The target was a DUF4440 domain-containing protein from Euryarchaeota.

Target sequence: MTLPGTPGPLATVLLAHEKARARAWKEKNTRALDVLLAPDFVEINALGRFSKKEVLKTLLPSLTLHEFIISDPRMVVASPDAAVLIYQCIEDITLKGQRIFGTFHVAAHYAKRENKWVLLVWQITPVSC

Starting minibinder: SAEALEDVKESVRALARILKRIKELPRLTPKQRRAYRKRKAVLMRIGAEYLNGDGDGDPEDMRKAQKELFKSIAKLFRVLSSSSDDDDDD

Modelled complex:
């Protein structure tokens, strides 16, 4: 058993947001994803760096998310209004007819704006093993 | 807790979907076939324990089960990506 970070009320909220983000991707629910992402949102993945507009207009329509499984979440708190949720995940996708799957590290940077937690930066990198 | 139980259930369902897709492949290498059988055993054991549960169990046991499922899927994906069938499981 690895030592996970201790989940607290904020970590529980942000993990629920990550699960909602994955669900929006699986369902291709543009409106749900739009609500979760900050206006200045950036995603960094193996394909590059994408703005919120590019995620919603380009990535979401072209990519099918089959599986997204979160493990070993931990949180780093920067301020009362800023935190990073860090976790491993399994991701299984189809992009342009290619099946891409593996294990990854995620850093999900959240900020509280207008009394709501929104995602500012989402970065995913492969696990080397 | 209800949250931990749902995480286990979702991981069980994900492994089931993955194994179903692998079973539909026309040919498996001997290493892939061994990996499939090992992961199906994990699925059946943990599924039997948790799919009909009501969340009354120890949340730490549920987290451990979810982590075992996660590692099992990760190992399966590694075997599927490999062109070699001379490795042992690790």
């Amino acid at each position: 058993m690895t030592l996970p970070g201790t989940p607290g009320p904020l970590a529980t909220v942000l993990l629920a947001h990550e699960k909602a983000r994955a669900r929006a991707w699986k369902e291709k629910n543009t409106r749900a994803l739009d609500v979760l992402l900050a206006p200045d949102f950036v995603e960094i993945n193996a394909l590059g760096r994408f703005s919120k507009k590019e995620v919603l207009k380009t990535l979401l329509p072209s990519l099918t998310l089959h599986e997204f499984i979160i493990s070993d979440p931990r949180m780093v708190v920067a301020s009362p209004d800023a935190a990073v949720l860090i976790y491993q995940c399994i991701e299984d996708i189809t992009l342009k007819g290619q099946r891409i799957f593996g294990t990854f590290h995620v850093a999900a940077h959240y900020a509280k704006r207008e009394n709501k937690w929104v995602l500012l930066v989402w970065q995913i990198t492969p696990v080397s093993c | 807790s209800a949250e931990a139980l749902e995480d286990v259930k979702e991981s069980v369902r994900a492994l089931a979907r993955i194994l179903k897709r692998i079973k539909e492949l026309p040919r498996l290498t001997p290493k892939q076939r061994r990996a499939y059988r090992k992961r199906k055993a994990v699925l059946m054991r943990i599924g039997a324990e948790y799919l009909n549960g009501d969340g009354d169990g120890d949340p730490e046991d549920m987290r451990k089960a979810q982590k075992e499922l996660f590692k099992s899927i990760a190992k399966l994906f590694r075997v599927l990506s490999s062109s070699s069938d001379d490795d042992d499981d690790d």

All structures and binding effects described here were predicted by computation, and none was measured.

The first design changed the binder by K67Y and F70Y, both in helix 3. K67 had formed a salt bridge with target D72, and F70 had rested against target strand residues I69, S71, Q88, C89, I90 and T103. It scored below the start, which remained the working design. Y67 only grazed target S71, and Y70 kept just S71, C89 and I90. Either the lost salt bridge or a poorer fit of the hydroxyl-bearing ring at 70 may have been responsible.

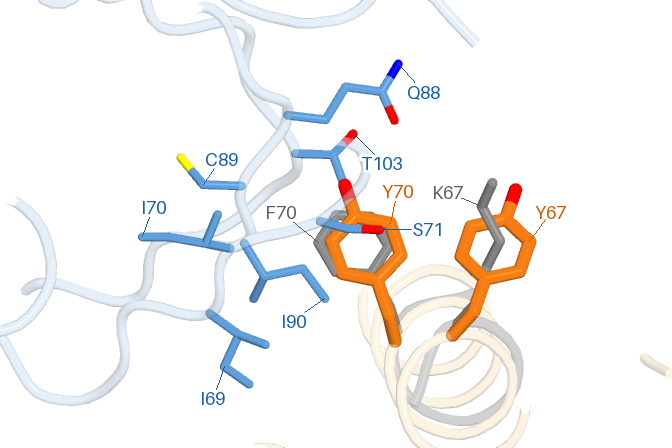
F70Y and K67Y near target I69, S71 and I90, with old side chains gray, new ones orange and target residues blue. In every panel, a dashed line is a polar contact in that particular model; only those that persist from model to model count as bonds in the text.

Next came A14N in helix 1 and R78F in helix 3. A14 had sat against target I69, while R78 had brushed target C129. By the model, this design was far less likely to bind. N14 still met I69, and F78 packed against C129. A polar amide may have suited the hydrophobic I69 poorly, though the contacts showed no clear cause.

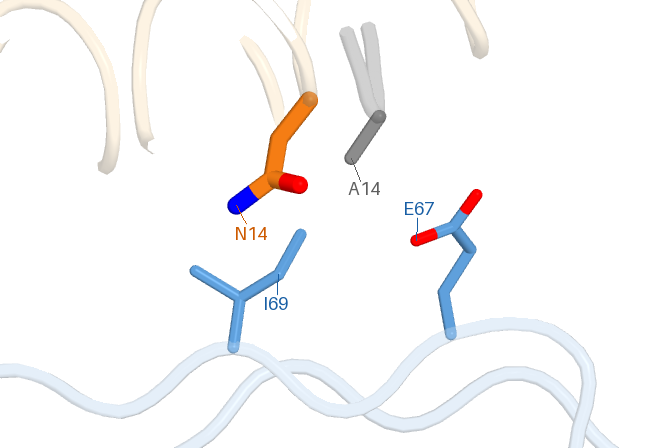
A14N beside target E67 and I69.

F70V altered the ring spanning the target strands around S71 and I90, and S81L replaced a helix 3 serine with no lasting target contact. The pair was predicted to impair binding. V70 reached only target S71 and I90, and L81 skimmed target F101. Valine was probably too small to cover the same surface.

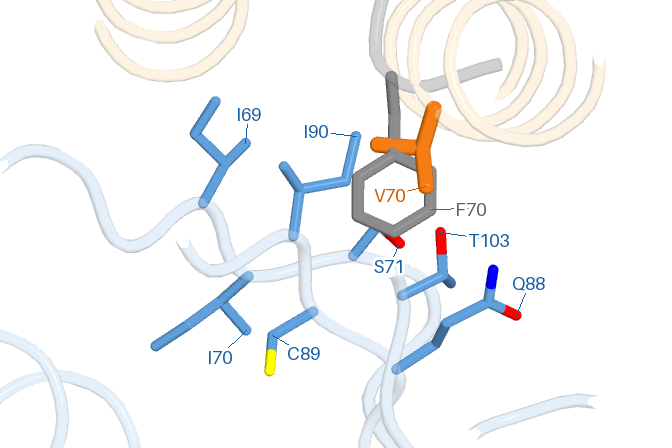
F70V with target I69, S71, Q88 and I90.

F70Q and F77D changed both interface phenylalanines of helix 3: F70, on the target's S71 and I90 patch, and F77, against target I90, F101 and G102. The design scored far below the working design. The model could not place it reliably, plausibly because polar and charged groups had replaced much of the hydrophobic contact surface.

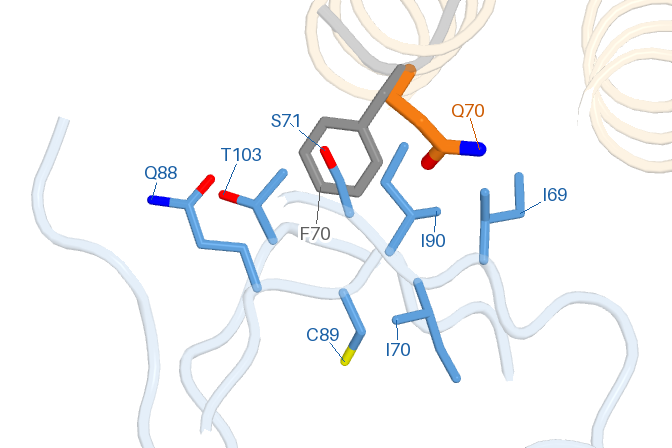
F70Q, laid onto the earlier design's pose, with target I69, S71 and I90.

The following design paired E60N, at a position without a steady target partner, with F77N, at the ring touching target I90, F101 and G102. The model judged it less likely to bind. N77 kept F101 and G102 but lost I90. Binder I73 gained target F101, while binder I18 left target E67 and binder K67 lost its salt bridge. Reduced hydrophobic cover of I90 was a likely cost.

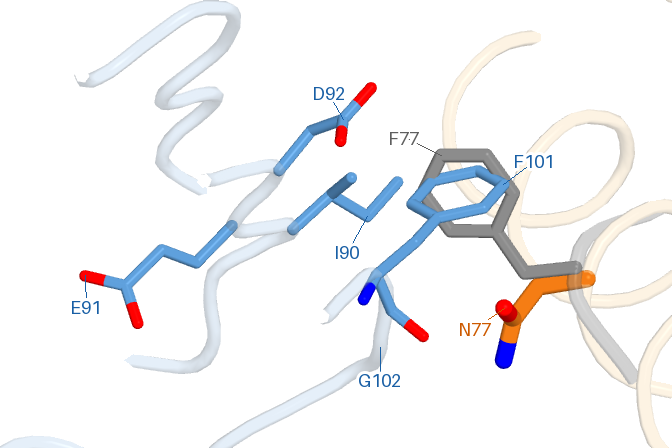
F77N near target I90, F101 and G102.

I18S and A74V fell in helices 1 and 3. I18 had leaned on target E67, and A74 had lightly touched target I90 and T103. Predicted binding was greatly impaired, and no dependable bound arrangement emerged. Serine may have removed useful packing, or the branched valine may have crowded the interface.

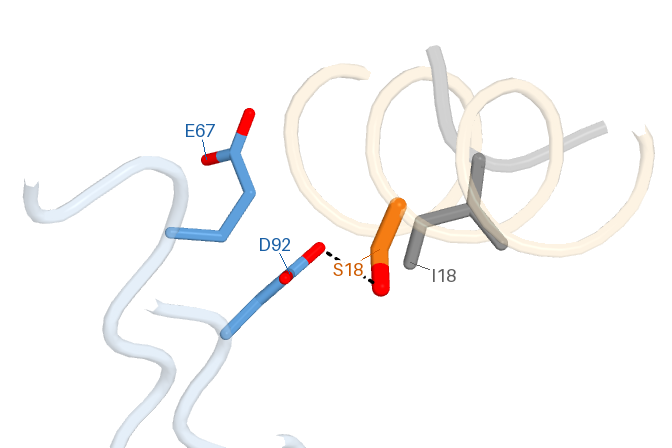
I18S with target E67 and D92.

A4L in helix 1 and R33K in helix 2 replaced residues that had no consistent contact with the target. This design scored above the start and became the working design. Neither new residue engaged the target. Binder R17 was no longer near the like-charged target K26, while binder A14 and I18 lost their packing on target I69 and E67, respectively. Less repulsion may have helped, but the contacts did not clearly explain the gain.

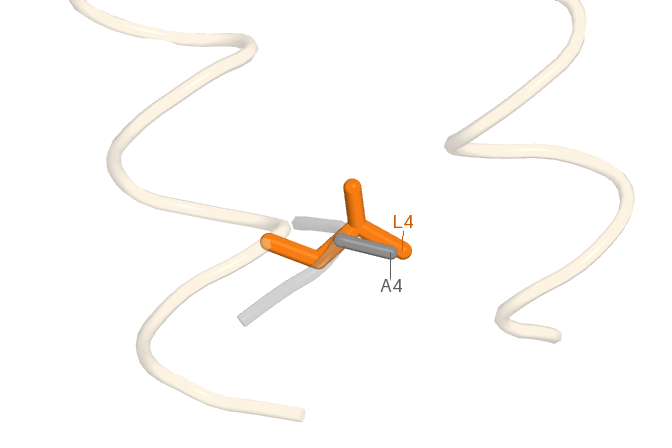
A4L, with no target residue close enough to be drawn.

On that background came R21K and F77H. R21, in helix 1, had formed a salt bridge with target D92 and lain against target F101 and the like-charged R99. F77 had contacted target I90, D92, F101 and G102. The result was much less likely to bind, by the model. K21 lost the bridge but stayed near R99, H77 kept only F101, and binder L80 came away from F101. Both the lost charge pair and the thinner packing probably mattered.

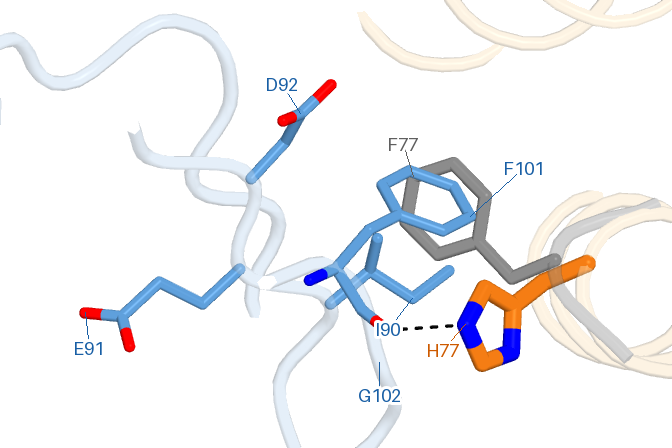
F77H among target I90, D92 and F101.

R17P and R78Q replaced two arginines, of which R17 had a salt bridge with target E67 and R78 now had no stable partner. The design fell far below the working design and could not be positioned with confidence. Proline removed the charge and, lacking a backbone NH, probably disturbed helix 1.

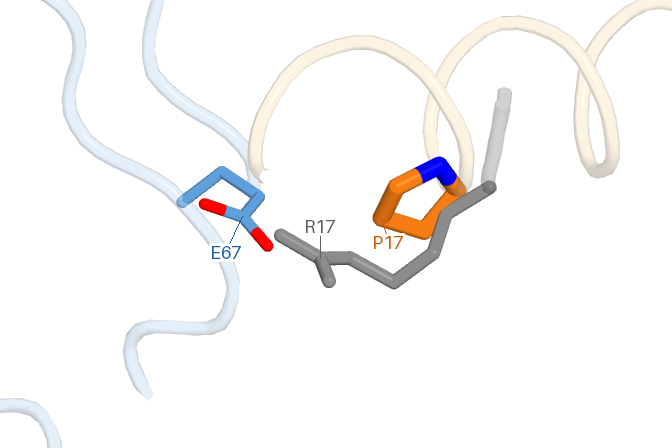
R17P beside target E67.

R63G and F77P both lay in helix 3. R63 had touched target loop residue G5 and hydrogen-bonded to its backbone, and F77 had covered the target's I90 and F101 patch. The edits were predicted to impair binding severely. No trustworthy complex was obtained, consistent with the tendency of both glycine and proline to destabilize helices.

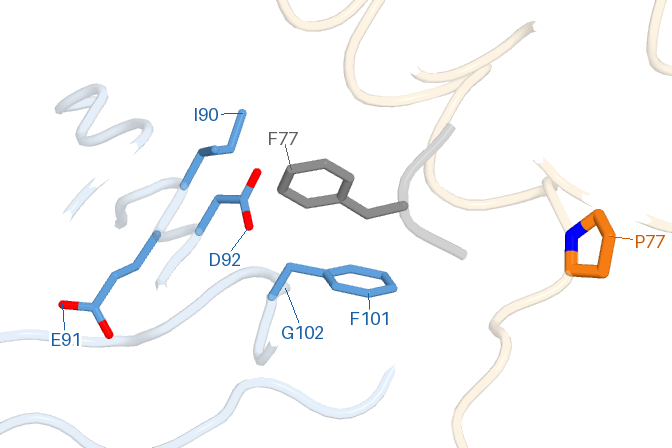
F77P, laid onto the earlier design's pose, with target I90, D92 and F101.

F77Y and S81K were a helical turn apart. F77 had met target I90, D92, F101 and G102, and S81 had rested on F101. By the model, the design was more likely to bind, and both edits were carried forward. Y77 kept I90, D92 and F101 and added a hydrogen bond to D92. K81 lay along F101 and hydrogen-bonded to its backbone. Binder I73 and A74 also gained packing on target I69 and I90, respectively. Adding polar bonds while retaining the ring probably helped, though neither edit was tested alone.

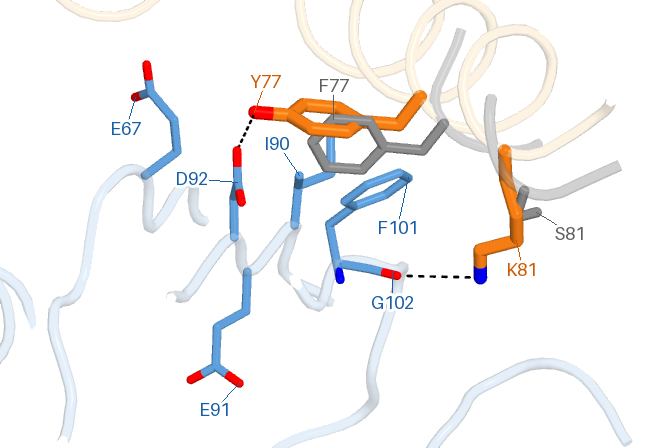
F77Y and S81K with target I90, D92 and F101.

D7Y and A14Y put tyrosines into helix 1. D7 had made a salt bridge with K19 on a target helix, and A14 had just reached target E67 and I69. The design scored far below the updated working design, and its placement was uncertain. The charge partner for K19 was gone, and the ring at 14 may have been too bulky.

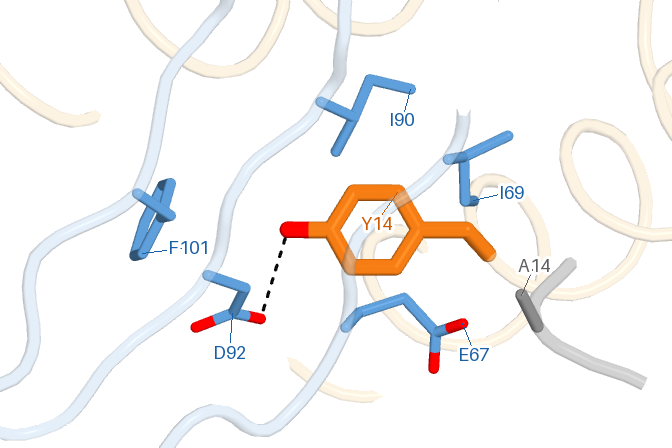
A14Y near target E67, I69 and I90.

S11F and F70L followed. S11, in helix 1, had grazed target I69, while F70 had spread across target I69, I70, S71, Q88, C89 and I90. Binding became far less likely in the model, which found no convincing way to seat the binder. Leucine may have been a poor substitute for the flat ring, or F11 may have crowded the target strand.

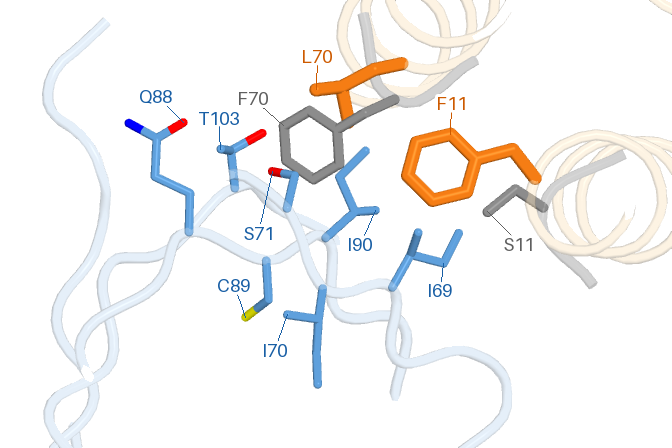
F70L and S11F with target I69, I70, S71 and I90.

Another design combined Y77Q and L80I in helix 3. Y77 had touched target I90 and F101 and hydrogen-bonded to D92, and L80 had packed against F101. A large impairment of binding was predicted. Q77 contacted only target F101 and G102, while I80 kept F101. Binder I73 lost target I69, and A74 lost target I90. Glutamine can form hydrogen bonds, but apparently could not reproduce the tyrosine's reach and packing.

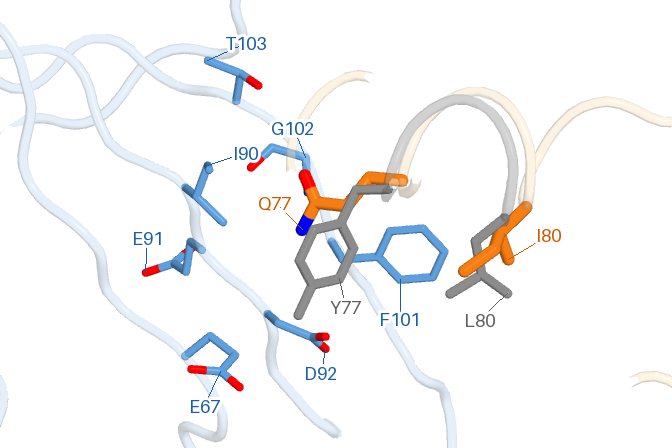
Y77Q and L80I near target I90, D92 and F101.

R21W and Y77K changed the residues holding target D92, R21 by a salt bridge and Y77 by a hydrogen bond. This design scored far below the working design. The binder shifted, leaving W21 against target R99 and F101 and K77 against F101 alone, and binder K81 lost its bond to the target backbone. Despite its charge, K77 did not pair with D92, so losing that anchor probably contributed.

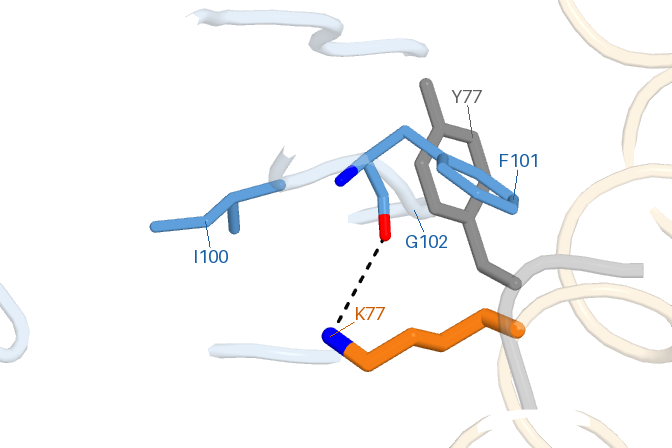
Y77K, with the old binder laid onto the new pose, near target I100, F101 and G102.

A74S and L80E put polar side chains where A74 had met target I90 and L80 had met target F101. The model found the design much less likely to bind. S74 hydrogen-bonded to target T103 and E80 formed a salt bridge with target R99, but the binder moved and its K81 lost the bond to the F101 backbone. The new polar contacts apparently did not make up for the nonpolar fit they replaced.

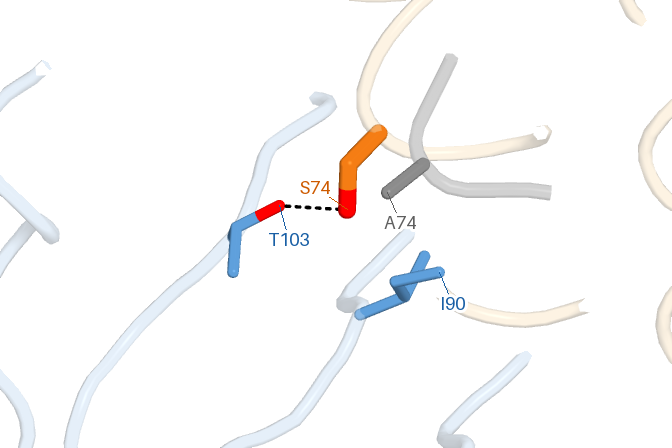
A74S with target I90 and T103.

V8I and S11K lay in helix 1, where V8 had no persistent target contact and S11 had only brushed target I69. They were predicted to improve binding and entered the working design. I8 still had no steady partner, whereas K11 packed against I69 and hydrogen-bonded to the backbone of target I70. Binder E10 gained a salt bridge with target K19. Lysine's long nonpolar stem and terminal amine plausibly suited this strand, although V8I may also have contributed.

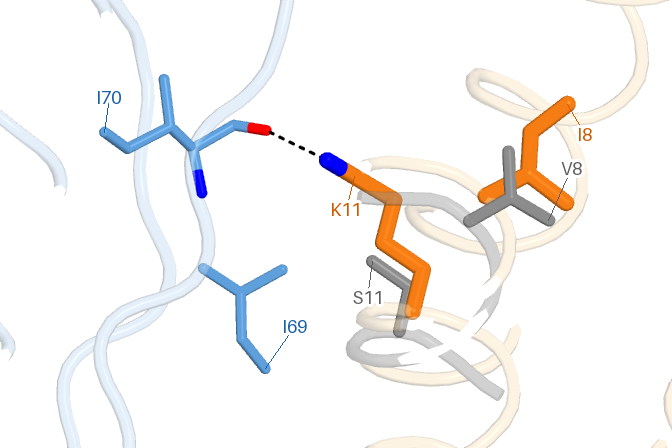
S11K and V8I with target I69 and I70.

F70E and Y77W replaced the ring on the target's S71 and I90 patch and the ring hydrogen-bonded to target D92. The design scored far below the working design. E70 touched only S71. W77 retained target I90 and F101 without the D92 bond, and binder A74 lost I90. A carboxylate probably suited the largely hydrophobic patch poorly, and tryptophan's own effect could not be separated.

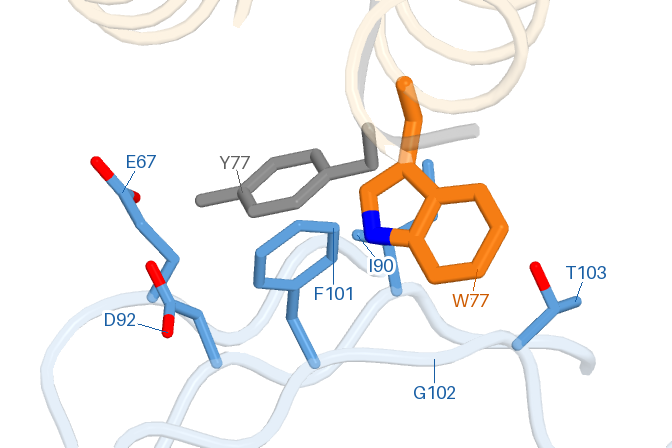
Y77W among target I90, D92 and F101.

The best design overall carried A4L, V8I, S11K, R33K, F77Y and S81K. It scored far above the start, and its interface was predicted with confidence.

Final sequence: SAELLEDIKEKVRALARILKRIKELPRLTPKQKRAYRKRKAVLMRIGAEYLNGDGDGDPEDMRKAQKELFKSIAKLYRVLKSSSDDDDDD

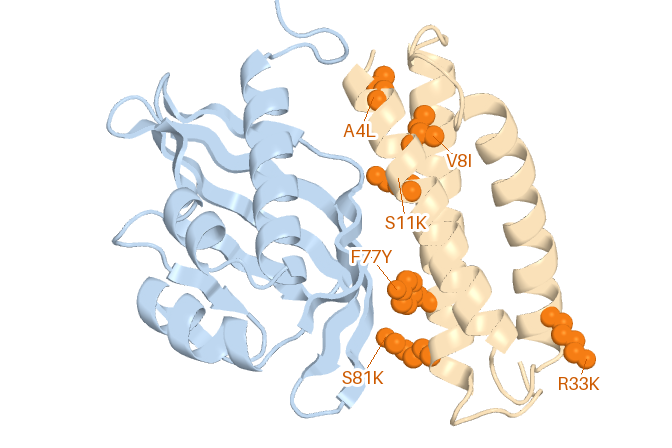
The whole final complex, with the target pale blue, the binder pale orange and side chains that differ from the start as orange spheres.

The predictions favored a binder whose helix 3 laid a hydrophobic face across the target strands bearing I69, I90 and F101. That meant phenylalanine at binder position 70, tyrosine at 77 to combine packing with a hydrogen bond to target D92, and nonpolar I73, A74 and L80 alongside. Around this core, they favored binder lysines at 11 and 81 reaching the target backbone, acidic residues at 7 and 10 facing target K19, and arginines at 17 and 21 pairing with target E67 and D92, respectively.

Because edits came in pairs, these preferences for single positions were inferences. With that limit, the predictions argued against replacing binder F70, using anything tried other than tyrosine or phenylalanine at 77, placing bulky rings at 11 or 14, putting proline in the contacting helices, and trading nonpolar packing at 74 and 80 for polar contacts.